Researcher: The target is the copper chaperone CopZ from Eubacteriales: MEENQMEKVELHVEGMACGECEAHVNHAVRQLPGIKKVKSSRRKKQTVVEYDPAQVTVGQIRDAVNATGYEVK

The starting antibody Fv, numbered sequentially along each chain (H: heavy, L: light), is: VH: QVQLKQSGPGLVQPSQSLSITCTVSGFSLTSYHIHWVRQSPGKGLEWLGVILSSGSTIYNTPFTSRLSINKDNSKSQVFFKMNSLQSNDTAIYYCARWDRKYPGAFQYWGQGTLVTVSA VL: DILLTQSPVILSVSPGERVSFSCRASQSVSSFLHWYQQRTNGSPRLLIKYASTLVSGIPSRFSGSGSGTDFTLSINSVESEDIADYYCQQRFSLPLTFGAGTKLELK

Modeller: Every structure and binding outcome here is a computer prediction rather than a measurement.

Researcher: Sort L:F92->L into one of three bins: stronger binder, weaker binder or no change.

Modeller: A far weaker binder, by prediction. In CDR-L3, L:F92 rests against target H24 and H27, and its backbone hydrogen-bonds to H24. With leucine, the antibody has no reliable placement. Perhaps those histidines need a flat aromatic partner.

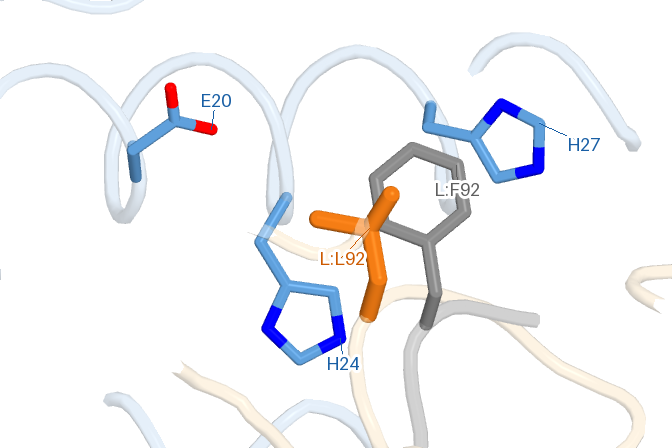
L:F92->L beside target E20, H24 and H27, with the old side chain gray, the new one orange and target residues blue. Only one of the repeated predictions is pictured each time, with dashes for its possible hydrogen bonds; the text counts only contacts that most of the models share.

Researcher: Does L:L94->S strengthen binding?

Modeller: No, predicted binding gets much weaker. L:L94 hydrogen-bonds to target Q31 through its backbone, while the variant's binding position is uncertain. Serine could offer the same backbone bond, so that contact doesn't explain the loss. Leucine may help shape the loop.

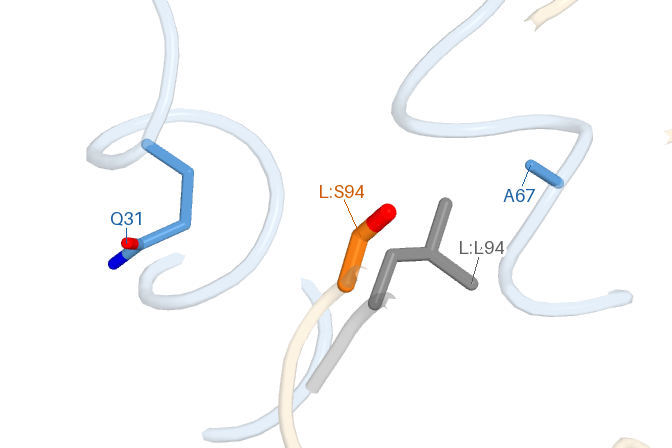
L:L94->S with target Q31 and A67.

Researcher: Assess whether H:R100->K + L:V55->E damages binding.

Modeller: It doesn't; predicted binding improves, and this variant becomes the parent sequence. In CDR-H3, lysine keeps arginine's salt bridge to target E71. L:55, in CDR-L2, has no lasting contact with the target before or after. The contacts don't explain the gain, and neither change can take sole credit.

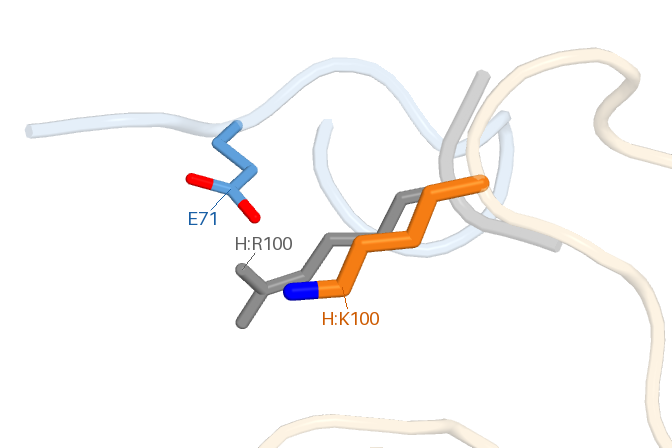
H:R100->K with target E71.

Researcher: Does the L:S30->F variant represent an improvement?

Modeller: Yes, a predicted improvement, and it is carried forward. In CDR-L1, serine lies against target E20, whereas phenylalanine also reaches A23. Its neighbour L:S31 adds a backbone hydrogen bond to E20, and H:W98 gains contact with target A67 and G69. The larger, hydrophobic side chain plausibly covers more of the helix surface.

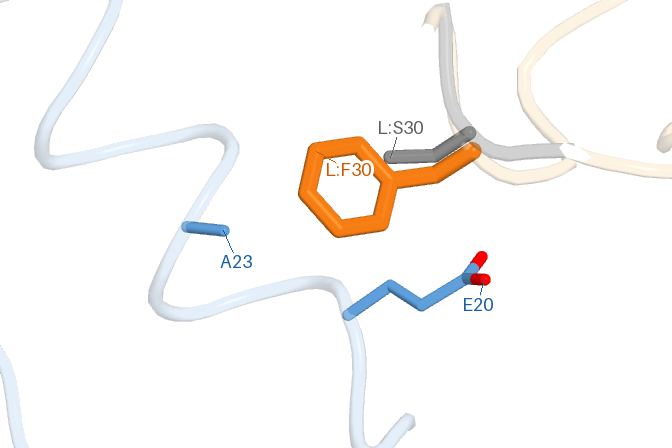
L:S30->F with target E20 and A23.

Researcher: Categorise H:I58->L: affinity-enhancing, affinity-reducing or affinity-neutral.

Modeller: Affinity-neutral as modelled, so the parent sequence stays. Both isomers only graze target D63 and A67 from CDR-H2, which probably makes their different branching unimportant.

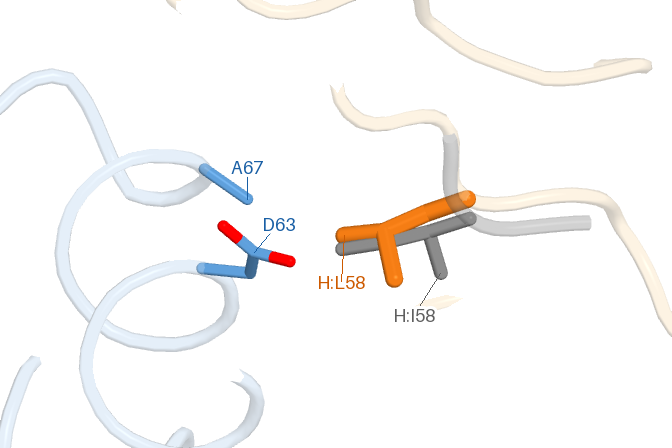
H:I58->L with target D63 and A67.

Researcher: Which bin takes H:L52->F: stronger, weaker or no change?

Modeller: Weaker, the prediction says, so leucine stays. This CDR-H2 residue sits against target D63 and A67. Phenylalanine also reaches N66, but H:H33 loses its hydrogen bond to that residue's backbone. The ring may crowd the site, gaining contact at the expense of a well-placed polar bond.

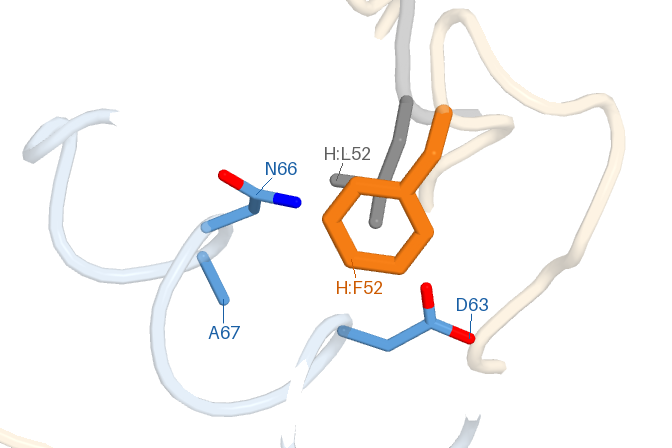
H:L52->F with target D63, N66 and A67.

Researcher: Does L:R91->H strengthen binding?

Modeller: Yes, it strengthens predicted binding and joins the parent sequence. In CDR-L3, histidine keeps the packing and backbone hydrogen bond with target H24, but gives up arginine's side-chain bonds to H24 and the T68 backbone. Elsewhere, L:Y50 loses a hydrogen bond to target E20, and the H:K100 bridge to E71, which comes and goes between models, returns. A compact ring may fit more easily here, though the contacts don't clearly account for the gain.

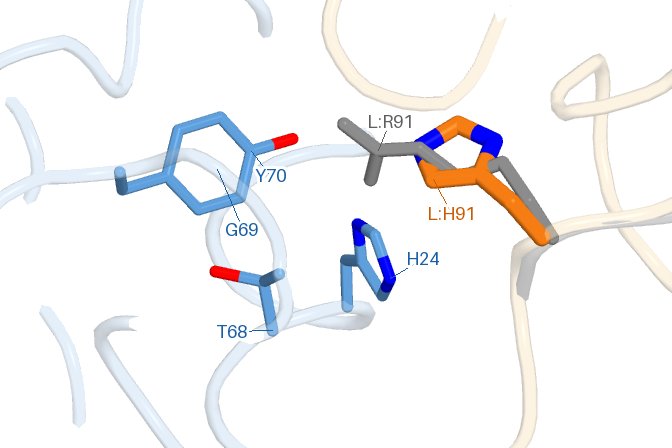
L:R91->H with target H24, T68, G69 and Y70.

Researcher: Assess whether L:F32->D damages binding.

Modeller: It does; predicted binding suffers badly. The CDR-L1 phenylalanine lies against target E20 and H24. Aspartate removes that packing and puts a negative charge near E20, while H:W98 loses contact with target A67. Repulsion and the missing ring probably both contribute.

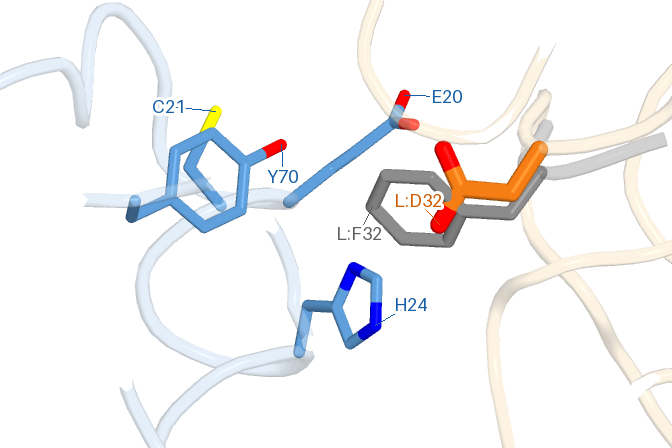
L:F32->D with target E20, C21, H24 and Y70.

Researcher: Is the H:S56->N + L:F30->M variant an improvement?

Modeller: No; computed binding is neither better nor worse, and neither change is kept. In CDR-H2, asparagine preserves serine's hydrogen bond to target D63 and adds packing against it. Methionine covers target E20 and A23, as phenylalanine does. L:S93 loses its packing with target H27 and its hydrogen bond to Q31, with no evident net cost.

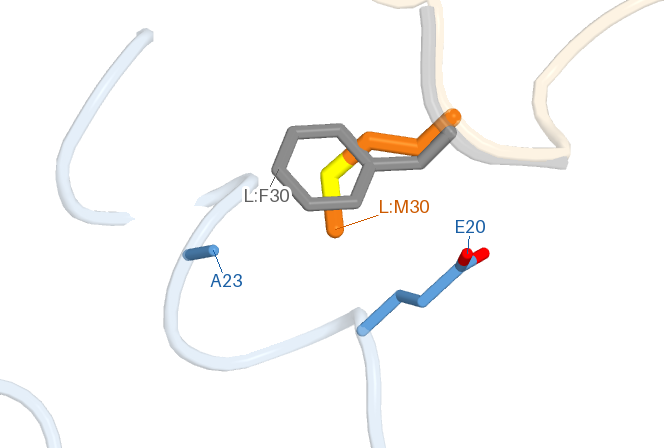
L:F30->M with target E20 and A23.

Researcher: Categorise L:F92->S: does it enhance affinity, reduce it or leave it alone?

Modeller: Strongly affinity-reducing, by prediction. Serine merely brushes target H24 and H27, losing the ring's packing and the backbone bond to H24. L:F30 also loses contact with target E20, and L:S93 loses its H27 packing and Q31 bond. The ring seems to help seat the surrounding residues.

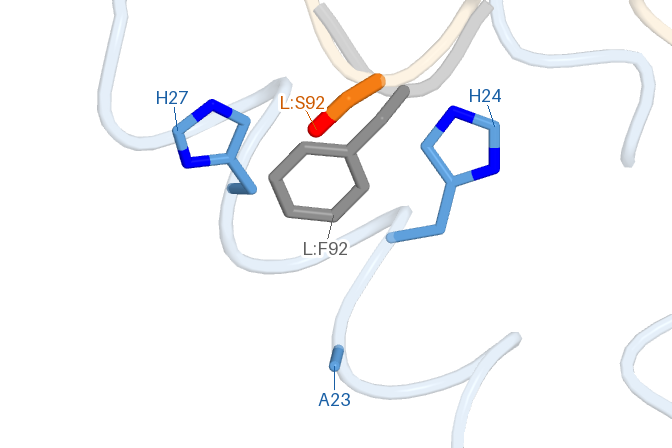
L:F92->S with target A23, H24 and H27.

Researcher: Sort H:I58->L + H:K100->R: stronger binder, weaker binder or no change.

Modeller: No change in expected binding, so the parent sequence stands. H:58 still only skims target D63 and A67, arginine bridges to E71 as lysine does, and H:W98 loses its A67 contact. Since H:I58->L alone makes little difference in the earlier parent, either positive residue probably serves at H:100.

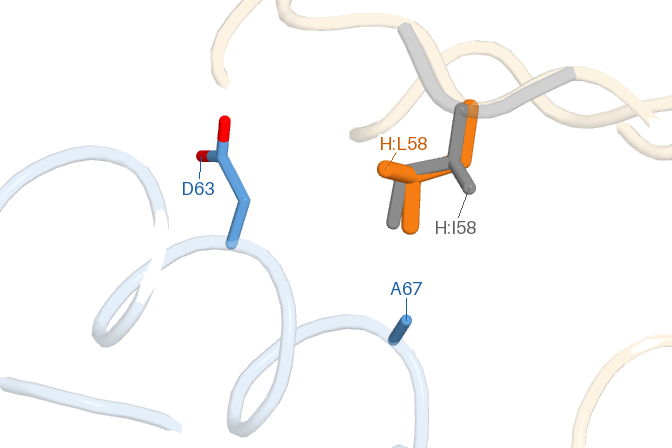
H:I58->L with target D63 and A67.

Researcher: Does L:F30->M on its own strengthen binding?

Modeller: No, predicted binding stays about the same, and phenylalanine remains. Methionine reaches the same target residues, E20 and A23, while L:S93 again loses its H27 packing and Q31 bond. This suggests that L:30 benefits from hydrophobic reach, with or without a ring. It also suggests that H:S56->N has little effect in the paired variant.

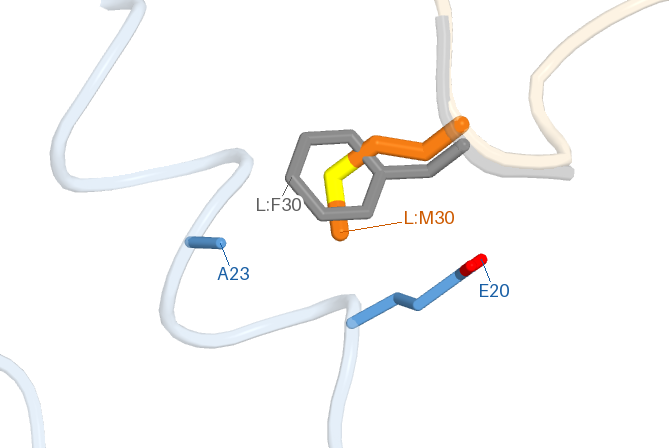
L:F30->M with target E20 and A23.

Researcher: Assess whether L:F92->G damages binding.

Modeller: It does; modelled binding suffers greatly. Glycine hardly meets target H24 and H27, and the backbone bond to H24 disappears. So do the backbone bonds from L:S31 to target E20 and from L:L94 to Q31, along with L:S93's packing against H27. With leucine and serine also faring badly, the likely requirement is phenylalanine's broad, flat face.

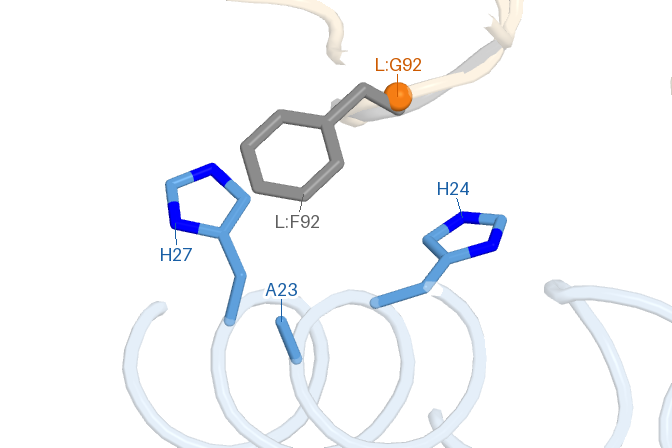
L:F92->G with target A23, H24 and H27.

Researcher: Does the L:S93->G variant represent an improvement?

Modeller: No; predicted binding is about level, so serine stays. This CDR-L3 serine hydrogen-bonds to target H27 and Q31 and leans on H27, whereas glycine makes only glancing contact. L:F92 gains contact with target A23, while H:W98 loses G69 and H:K100 loses its E71 bridge. The serine's bonds appear dispensable, or their loss is offset.

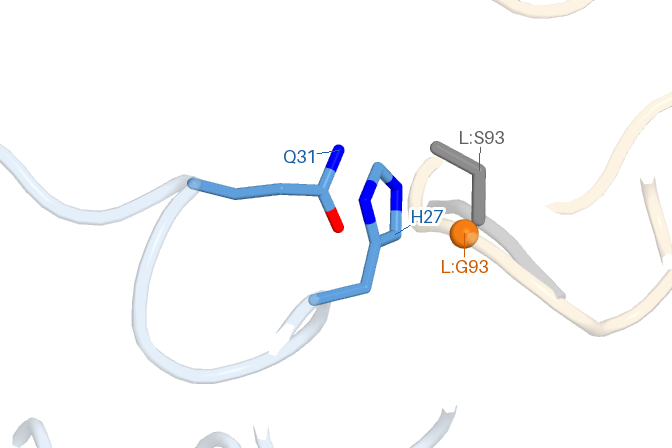
L:S93->G with target H27 and Q31.

Researcher: Categorise H:P103->S: affinity-enhancing, affinity-reducing or affinity-neutral.

Modeller: Affinity-neutral in the prediction, and it is not kept. The CDR-H3 proline rests on target G69, while serine scarcely reaches T68 and G69. H:K101 takes over the E71 salt bridge from H:K100, H:Y102 gains contact with target E14 and G15, and H:W98 loses T68. Without proline's constraint, the loop may settle into a comparable alternative arrangement.

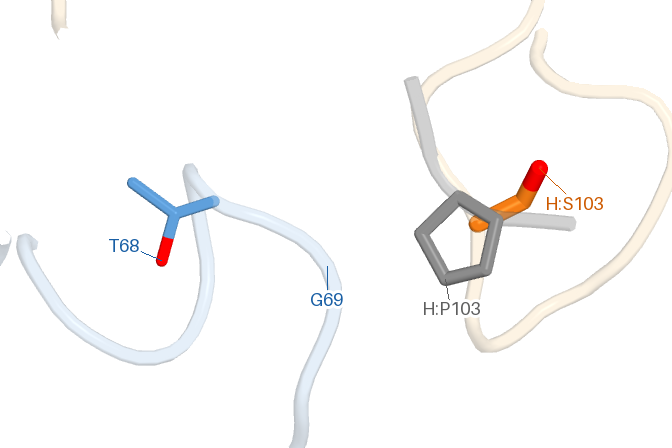
H:P103->S with target T68 and G69.

Researcher: Which design comes out best overall?

Modeller: The one carrying H:R100->K + L:S30->F + L:V55->E + L:R91->H. Its predicted binding is far better than the starting design's, and its interface is modelled with confidence: VH: QVQLKQSGPGLVQPSQSLSITCTVSGFSLTSYHIHWVRQSPGKGLEWLGVILSSGSTIYNTPFTSRLSINKDNSKSQVFFKMNSLQSNDTAIYYCARWDKKYPGAFQYWGQGTLVTVSA VL: DILLTQSPVILSVSPGERVSFSCRASQSVFSFLHWYQQRTNGSPRLLIKYASTLESGIPSRFSGSGSGTDFTLSINSVESEDIADYYCQQHFSLPLTFGAGTKLELK

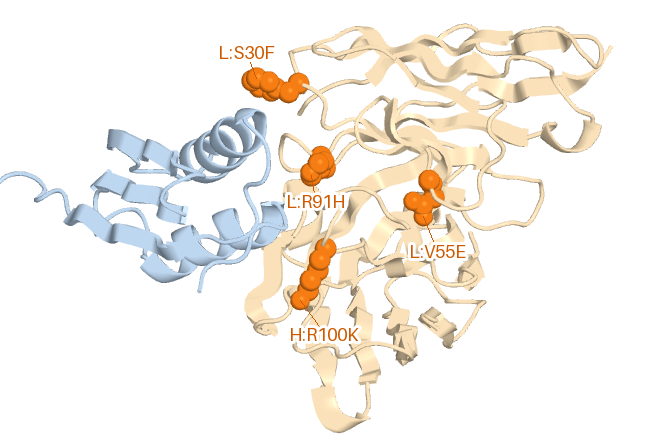
The whole final complex, with the target pale blue, the binder pale orange and side chains that differ from the start as orange spheres.

Researcher: What does this target want from a binder?

Modeller: The predictions favor rings against the target helix bearing E20, H24 and H27: phenylalanine at L:92 and L:32, and histidine over arginine at L:91. They also favor a large hydrophobic residue at L:30, either phenylalanine or methionine, reaching target A23. Leucine is preferred at L:94, although its steady contact is through the backbone.

Along target D63 to E71, they favor leucine over phenylalanine at H:52, and accept serine or asparagine at H:56 and either lysine or arginine at H:100. H:H33 and H:W98 contact this stretch too, but no variant replaces them. The substitutions at H:58, H:103 and L:93 make little difference, and the separate contribution of L:E55 is unresolved.

The changes to avoid, on these predictions, are losing the ring at L:92, putting an acid at L:32 beside target E20, shrinking L:94 to serine and adding aromatic bulk at H:52.